# Substitutions in an antibody Fv against a WYL domain-containing protein

Target, a WYL domain-containing protein from Gemmatimonadaceae (possibly one domain of it): MNIAICDAIRARRLLRFSYGGYERIVEPHYYGVNTAGHEAVSGWLVGGWSASEPEPGWRMFLVDAMSDVAATADSFEGPREGYNANDPHFVRVYCQLET

Starting Fv: VH: EVKLEESGGGLVQPGRSMKLSCVASGFTFSSVFMNWVRQSPEKGLEWIAQILRGSPNQETYYSDSVKGRFTISRDDSKSSVYLQMKNLRSEDMGIYYCTWRNSSRSNWGQGTSVTVSS VL: DVVMTQTPLSLPVSLGDQASISCRSSQSLQLSGGLTLLHWYLQKPGQSPKLLIHRLSNRASGVPDRFSGSGSGTDFTLKISRVEAEDLGVYFCSQSVQIQVTFGGGTKLELK

Predicted structure:
Amino acid sequence: MNIAICDAIRARRLLRFSYGGYERIVEPHYYGVNTAGHEAVSGWLVGGWSASEPEPGWRMFLVDAMSDVAATADSFEGPREGYNANDPHFVRVYCQLET
Amino acid sequence: EVKLEESGGGLVQPGRSMKLSCVASGFTFSSVFMNWVRQSPEKGLEWIAQILRGSPNQETYYSDSVKGRFTISRDDSKSSVYLQMKNLRSEDMGIYYCTWRNSSRSNWGQGTSVTVSS
Amino acid sequence: DVVMTQTPLSLPVSLGDQASISCRSSQSLQLSGGLTLLHWYLQKPGQSPKLLIHRLSNRASGVPDRFSGSGSGTDFTLKISRVEAEDLGVYFCSQSVQIQVTFGGGTKLELK
């Protein structure tokens, strides 16, 4: 369990990390063990500043594939549309956004 | 209307203790994290401490300049945040603000003055 | 910690002048997706600081369009196209890339 991810969720802070060769900026909403047994973060990928960027939206990130995980002091308004407090993709919850 | 009102400042001798308070109104206090920021002529604005919102585990963060000497706490039933300052030094002198912000807005109290002199 | 350096320390102006305030950071404040976590505050005499510009160029609610923020990487500028009396005070830049929020030393905008 990565405490920095839980702290970012509790404080509603933007989380930054490297994943798949790209820097990711995410609004982390849900952190735990998914149905495949992998530690994962569900969050809203912040994007859409240019036409060539992926659209913003929900993503699941496998923690084993993250590197350089750090929170910012900048916050987000949450939860995003589509947030499920009982997310069926997870079998165990470490931290989630409280509403 | 959001309102933050600090109190508890004043004159204190080096090495002594002081507790600051901040009372909030106009928003759901338990749903935000709170900060203390101080302002001095020598160092300008400095972030000091943060306390996360009310959950069973209200995590706290401190700047290195005050870690081990200052303690931030909150009482959600009184809509209040506190800063317990121990072993005060001359470099702790300044105006102390309680603050919170989201991505597009910030809210600061008027500040309470702390003077550290012998 | 990210060091924020402002210039000038004092900026004397006449009303109606254009003003330009510089802020430099010791590390890049620019993140992927065009996000830059650089903010500007104005502290008017006798008041606490108030948010003026957030995330590089976004004016806070009620801030007039004569204020604009720009920059990239480590170099940032706040511009006031026509200074008015209510604009006088001390301007601070701030970064929120790290949990340890840091501020510039301030630039005092004052009448000549």

Numbering runs sequentially along each chain, not by an antibody scheme. All structures and binding effects were computed rather than measured.

In the starting model, CDR-H1 and CDR-H2 faced a target helix bearing Asp7, Arg10 and Ala11. CDR-H3 and the light-chain loops gripped the target loop from Ala71 to Glu77, whose Asp74 formed salt bridges with heavy-chain Arg101 and light-chain Arg55. CDR-L1 also reached target Glu23 and Ile25.

## Heavy-chain Phe33Asn

When Phe33Asn was applied, predicted binding went up. In CDR-H1, phenylalanine had rested against target Ala11. Asparagine kept that contact and added a hydrogen bond to the alanine's backbone, which probably explained the gain. The substitution was carried forward.

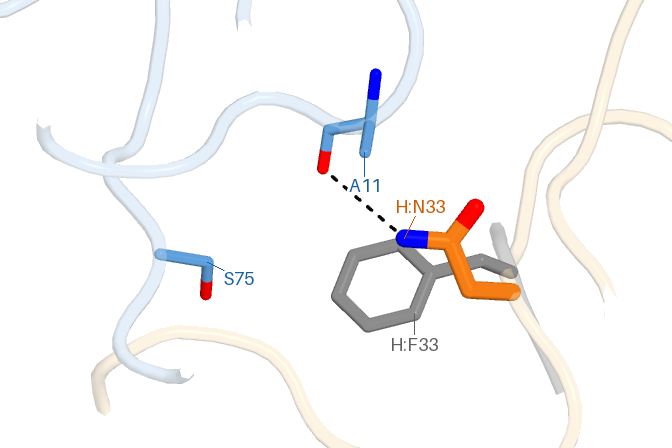
Heavy-chain Phe33Asn near target Ala11 and Ser75, with the old side chain gray, the new one orange and target residues blue. In every panel, a dashed line is a polar contact in that particular model; the text goes by what most predictions agree on, which may be fewer bonds.

## Heavy-chain Leu52Met/Gln58Asp/Glu59Gly, light-chain Gly33Glu

This combination boosted modelled binding and was kept. In CDR-H2, Met52 spread across target Asp7, Arg10 and Ala11, Asp58 formed a salt bridge with Arg10, and Gly59 removed a negative charge beside Asp7. Light-chain Glu33 gained a hydrogen bond to target Ser50, though near the like-charged Glu53. Better charge matching along the helix may have helped, but no single substitution could be credited.

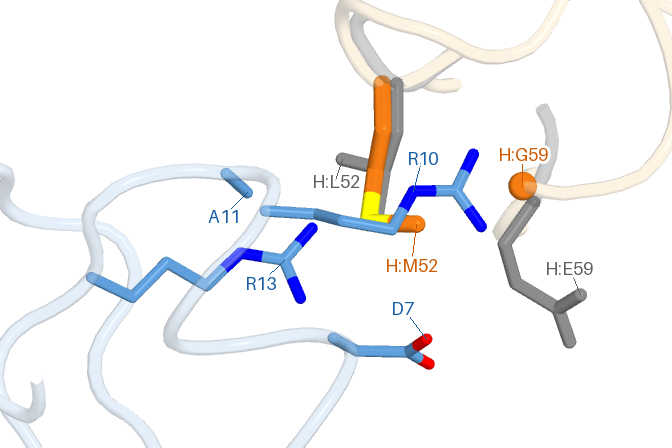
Heavy-chain Leu52Met/Glu59Gly with target Asp7, Arg10, Ala11 and Arg13.

## Heavy-chain Arg101Gly, light-chain Leu31Val/Gly34Asp/Arg55Met

Here the prediction was that binding fell sharply. Heavy-chain Arg101 and light-chain Arg55 had supplied both salt bridges to target Asp74, and their replacements were uncharged. That loss plausibly outweighed new contacts, such as light-chain Asp34 against target Trp49.

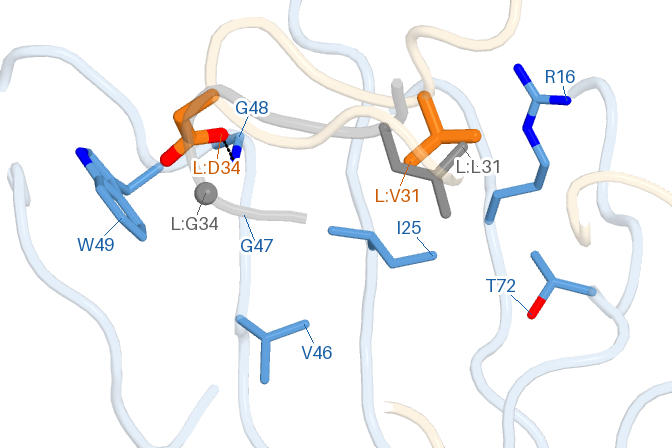
Light-chain Leu31Val/Gly34Asp with target Arg16, Ile25, Gly48 and Trp49.

## Heavy-chain Ser31Lys, light-chain Ser32Leu

Modelling suggested that the binder gained affinity with this pair, and both were carried forward. Light-chain Ser32 had leaned only on target Trp49, whereas leucine also reached Ile25, Val46 and Glu53. Covering this largely hydrophobic patch was the likelier cause, since heavy-chain position 31 made no steady contact before or after.

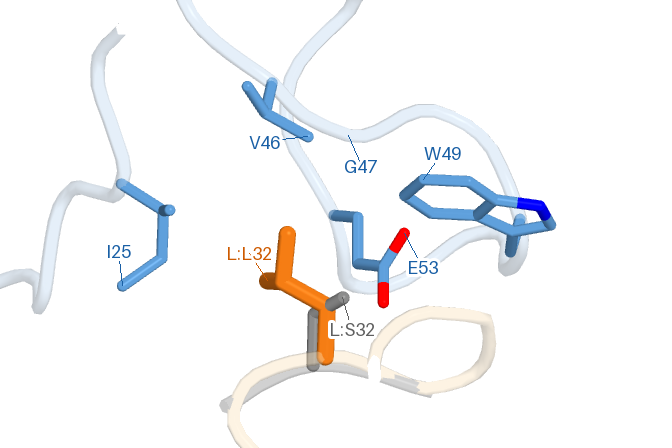
Light-chain Ser32Leu with target Ile25, Val46, Trp49 and Glu53.

## Light-chain Leu31Gly

This variant was expected to bind far less tightly than the best design so far. The CDR-L1 leucine had lain against the target's strand residues Arg16 and Ile25, while glycine only grazed Glu23. CDR-H2 also lost helix contacts, suggesting that the leucine helped seat the whole Fv.

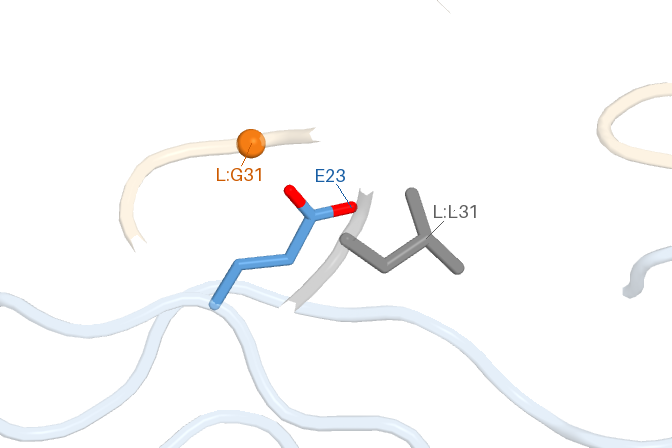
Light-chain Leu31Gly near target Glu23, with the old binder laid onto the new pose.

## Light-chain Leu32Gly

With Leu32Gly applied, predicted binding went down. Glycine gave up the leucine's hold on the hydrophobic patch, and neighbouring light-chain Glu33 lost contacts with target Trp49, Ser50 and Glu53. The leucine apparently both covered the patch and steadied its own loop.

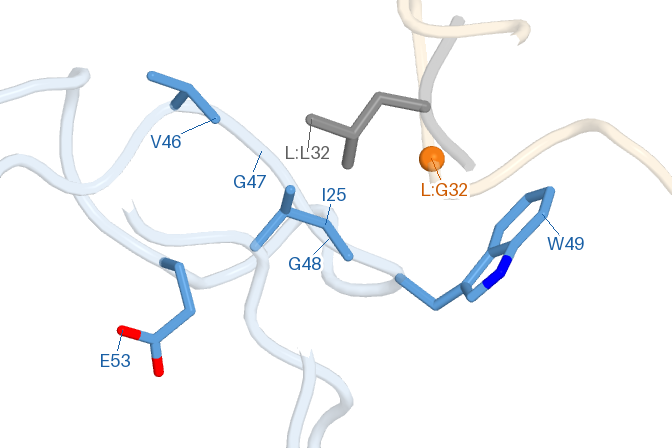
Light-chain Leu32Gly with target Ile25, Val46, Gly48 and Trp49.

## Heavy-chain Asp58Arg, light-chain Leu32Ser/Gly34Asp/Ile99Val

These substitutions greatly reduced computed binding. Reversing the charge at heavy-chain position 58 removed the salt bridge to target Arg10. Light-chain Ser32 met target Gly47 and Gly48 instead of the hydrophobic patch, and the shorter light-chain Val99 no longer reached target Ala71. Several losses probably added up.

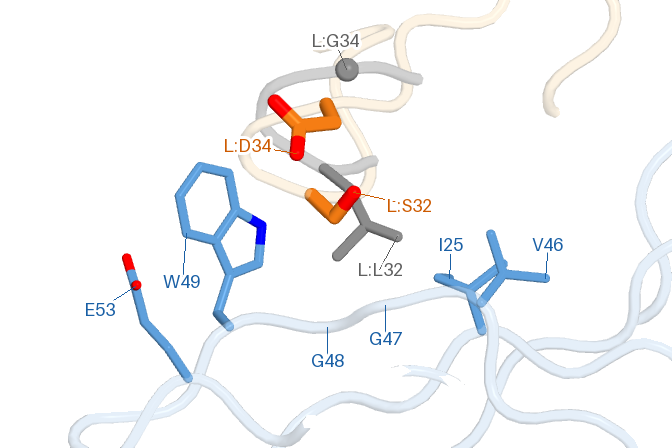
Light-chain Leu32Ser/Gly34Asp with target Ile25 and Val46 through Trp49.

## Heavy-chain Gly54Asp

The prediction for Gly54Asp was roughly flat, and it was not kept. Glycine had only brushed target Arg10. Aspartate bonded to it through its own backbone but brought a negative charge near target Glu98, so the effects may have cancelled.

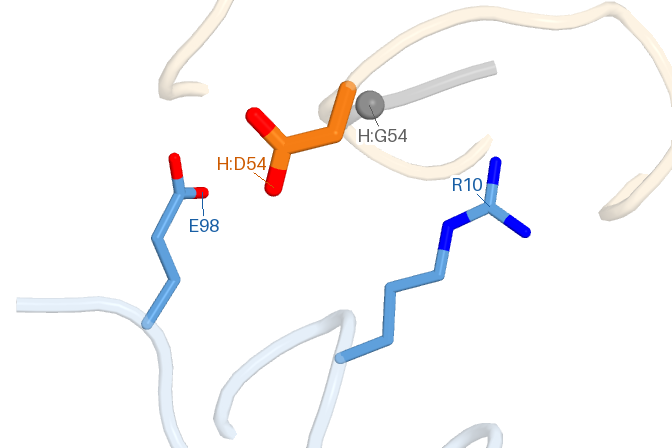
Heavy-chain Gly54Asp with target Arg10 and Glu98.

## Heavy-chain Gly59Pro/Ser103Asn, light-chain Gly34Ala/Gln98Ile

Modelling indicated that this variant lost affinity. Heavy-chain Pro59 gained contact with target Asp7, and light-chain Ala34 with target Trp49. However, heavy-chain Met52, Arg53 and Asp58 all lost interactions with target Arg10, perhaps because proline constrained CDR-H2. Heavy-chain Asn103 also lacked serine's hydrogen bonds to target Glu77.

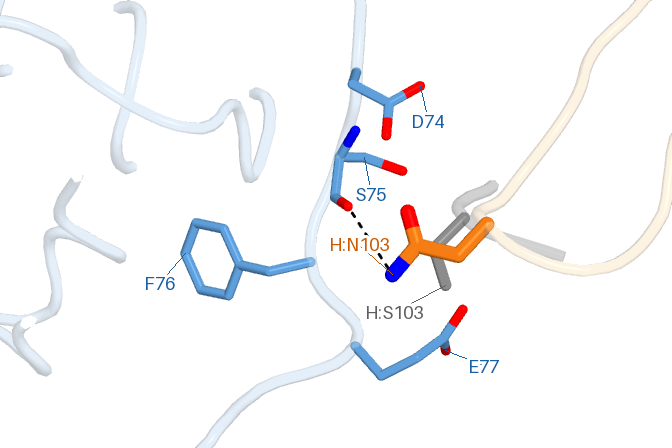
Heavy-chain Ser103Asn with target Asp74 through Glu77.

## Heavy-chain Asn102Leu

Asn102Leu was expected to bind about as well as the best design so far, and was not adopted. The CDR-H3 asparagine had hydrogen-bonded to target Glu77, which leucine merely skimmed. That bond seemed dispensable, as polar contacts often are when water can replace them.

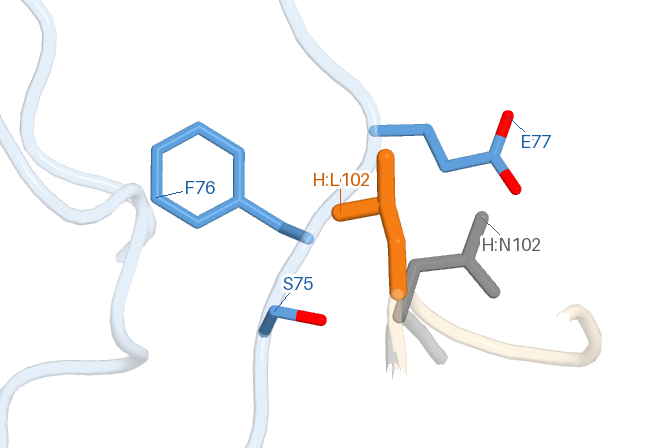
Heavy-chain Asn102Leu with target Ser75, Phe76 and Glu77.

## Heavy-chain Ser55Thr

When Ser55Thr was introduced, predicted binding stayed about level. Both residues made only glancing contact with target Arg10, so the extra methyl group presumably had little to engage. Serine stayed.

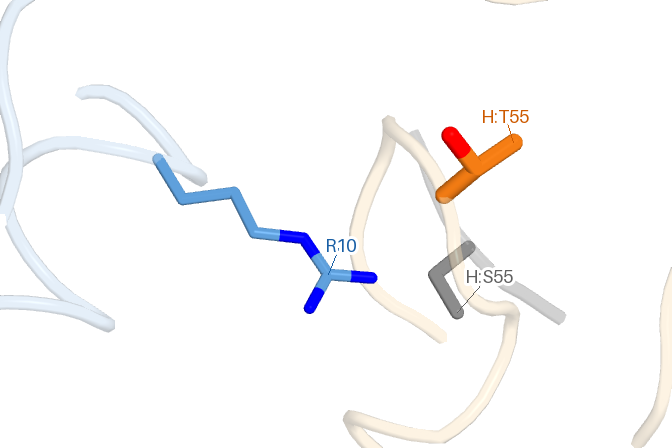
Heavy-chain Ser55Thr beside target Arg10.

## Heavy-chain Met52Leu

This reversion did not appreciably alter modelled binding. Leucine kept contact with target Asp7 and Ala11 but not Arg10 or Arg13, while heavy-chain Ser55 gained a hydrogen bond to Arg10. Methionine was retained, though it appeared unnecessary for the earlier combined gain.

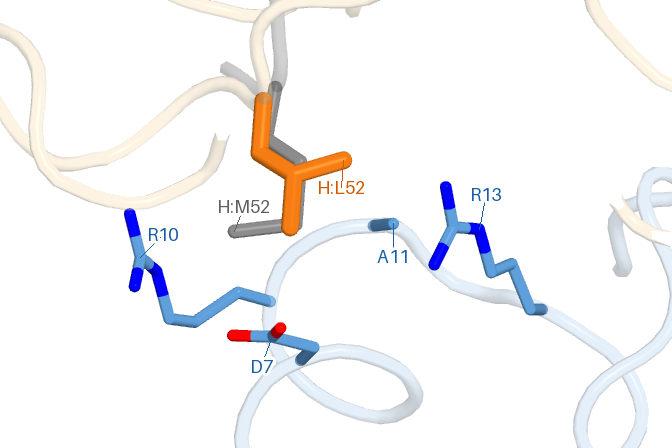
Heavy-chain Met52Leu with target Asp7, Arg10, Ala11 and Arg13.

## Heavy-chain Asn102Ser, light-chain Leu31Gly/Gly34Val/Val101Pro

For this set, the forecast was a steep drop in binding. Light-chain Gly31 again left target Arg16 and Ile25, and helix contacts again weakened. New packing by light-chain Val34 on target Glu23 and light-chain Pro101 on target Ala73 did not compensate. Given its effect alone, Leu31Gly could have explained the drop.

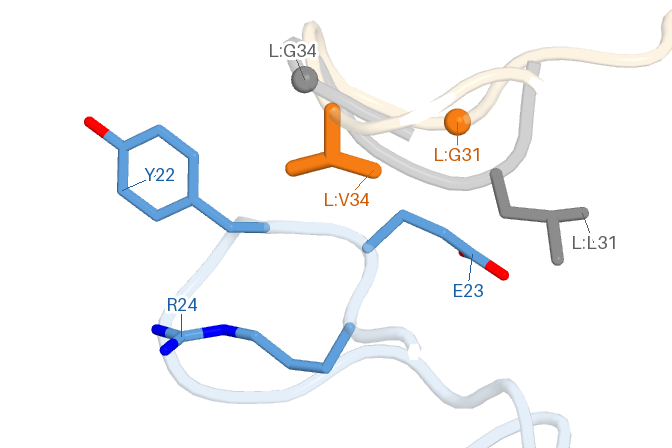
Light-chain Leu31Gly/Gly34Val near target Tyr22, Glu23 and Arg24, with the old binder laid onto the new pose.

## Heavy-chain Arg101Lys/Ser103Gln

Modelling suggested that the binder roughly retained its affinity with this pair, which was not kept. In CDR-H3, Lys101 lacked arginine's salt bridge to target Asp74, while Gln103 packed against target Glu77 and bonded to its backbone. Either glutamine compensated, or the bridge from light-chain Arg55 may have sufficed.

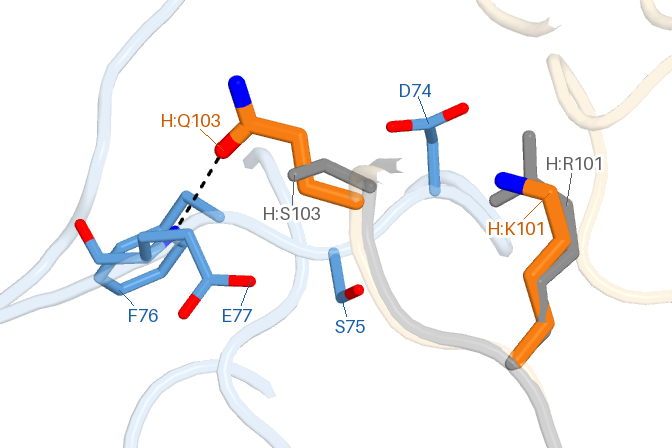
Heavy-chain Arg101Lys/Ser103Gln with target Asp74 through Glu77.

## Heavy-chain Arg53Trp/Ser55Asp/Ser103Arg, light-chain Leu37Arg

This variant was predicted to bind far more weakly than the best design so far. Previously, heavy-chain Arg53 had engaged the target helix, and heavy-chain Ser103 and light-chain Leu37 the target's Asp74 loop. The new complex could not be modelled reliably, so contacts could not explain the result.

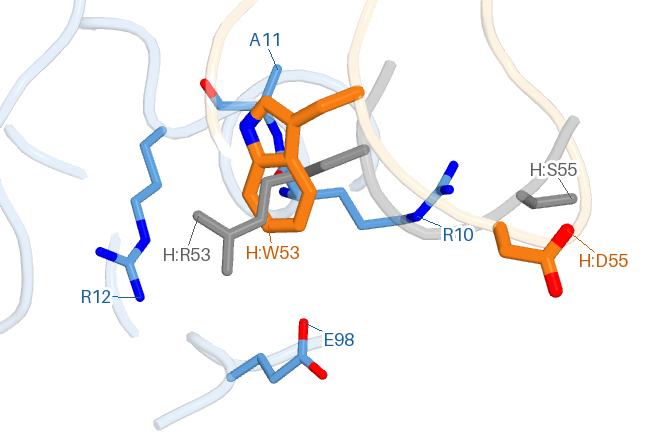
Heavy-chain Arg53Trp/Ser55Asp with target Arg10, Ala11, Arg12 and Glu98.

## Heavy-chain Ser55Val, light-chain Leu31Met/Leu32Gly/Gly34Ser

With these substitutions, computed binding went down. Light-chain Met31 preserved the contacts with target Arg16 and Ile25, but Gly32 beside it withdrew from the hydrophobic patch, and light-chain Glu33 again loosened. The resemblance to Leu32Gly alone pointed to that substitution.

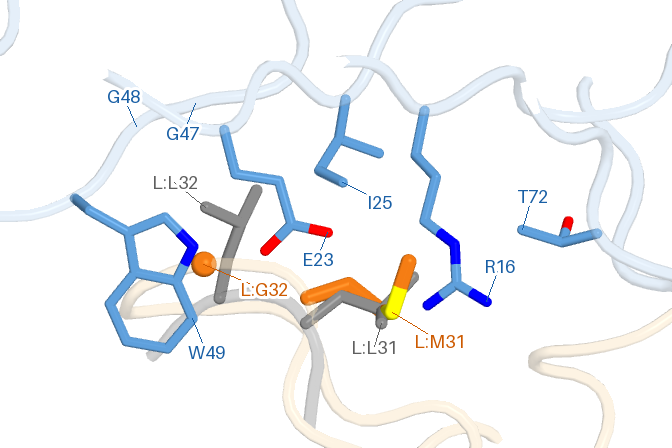
Light-chain Leu31Met/Leu32Gly with target Arg16, Ile25, Gly48 and Trp49.

## Heavy-chain Met52Tyr/Gly59Glu, light-chain Gly34Asp/Ile99Leu

This combination strongly reduced predicted binding. Heavy-chain Tyr52 gained a hydrogen bond to target Arg13, and heavy-chain Glu59 a salt bridge to target Arg10. Yet the glutamate put negative charge back beside target Asp7, which lost its bond to heavy-chain Tyr61. Heavy-chain Asp58 lost its salt bridge, and light-chain Leu99 missed target Ala71. A poorer fit along the helix probably contributed.

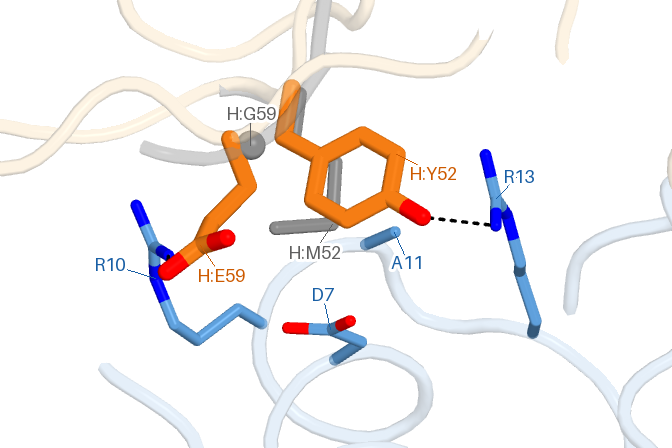
Heavy-chain Met52Tyr/Gly59Glu with target Asp7, Arg10, Ala11 and Arg13.

## Heavy-chain Arg53Ser, light-chain Leu31Met

The prediction for this pair was weaker binding. Light-chain Met31 kept leucine's contacts, whereas heavy-chain Ser53 lost arginine's packing against target Arg10 and Ala11 and its backbone bond to Arg10. The arginine therefore seemed useful despite the nearby positive charge of target Arg12, although neither substitution was tested alone.

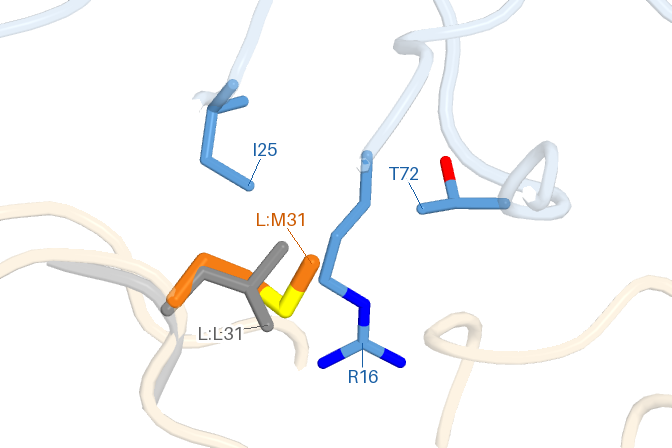
Light-chain Leu31Met with target Arg16, Ile25 and Thr72.

## The resulting design and the target's preferences

The best design overall combined heavy-chain Ser31Lys/Phe33Asn/Leu52Met/Gln58Asp/Glu59Gly with light-chain Ser32Leu/Gly33Glu. It was predicted to bind far better than the starting Fv, through a confidently modelled interface.

Final Fv: VH: EVKLEESGGGLVQPGRSMKLSCVASGFTFSKVNMNWVRQSPEKGLEWIAQIMRGSPNDGTYYSDSVKGRFTISRDDSKSSVYLQMKNLRSEDMGIYYCTWRNSSRSNWGQGTSVTVSS VL: DVVMTQTPLSLPVSLGDQASISCRSSQSLQLLEGLTLLHWYLQKPGQSPKLLIHRLSNRASGVPDRFSGSGSGTDFTLKISRVEAEDLGVYFCSQSVQIQVTFGGGTKLELK

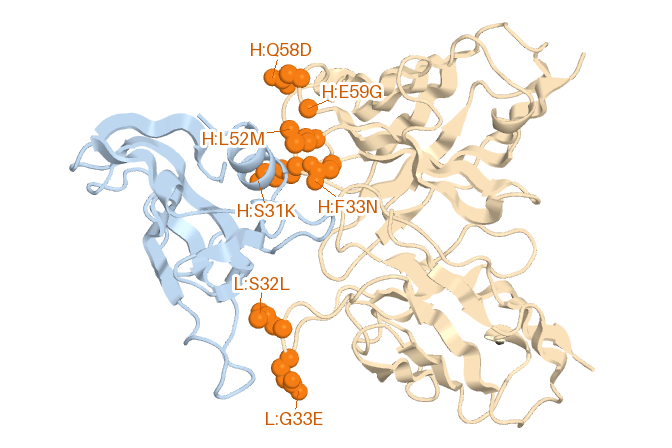
The final complex, with the target pale blue, the binder pale orange and side chains that differ from the start as orange spheres.

The predictions favored sizeable hydrophobic side chains at light-chain positions 31 and 32, where leucines covered target Arg16, Ile25, Val46 and Trp49. Along the target helix, they favored heavy-chain Asn33 and either methionine or leucine at heavy-chain position 52. Combined variants also supported heavy-chain Arg53, Asp58 and Gly59, and a positive partner for target Asp74, such as light-chain Arg55. Heavy-chain positions 54, 55 and 102 tolerated the single substitutions tried.

The clearest thing to avoid was glycine at light-chain position 31 or 32. Less directly, the predictions argued against removing both arginines from around target Asp74, breaking the salt bridge between heavy-chain Asp58 and target Arg10, or placing an acid beside target Asp7.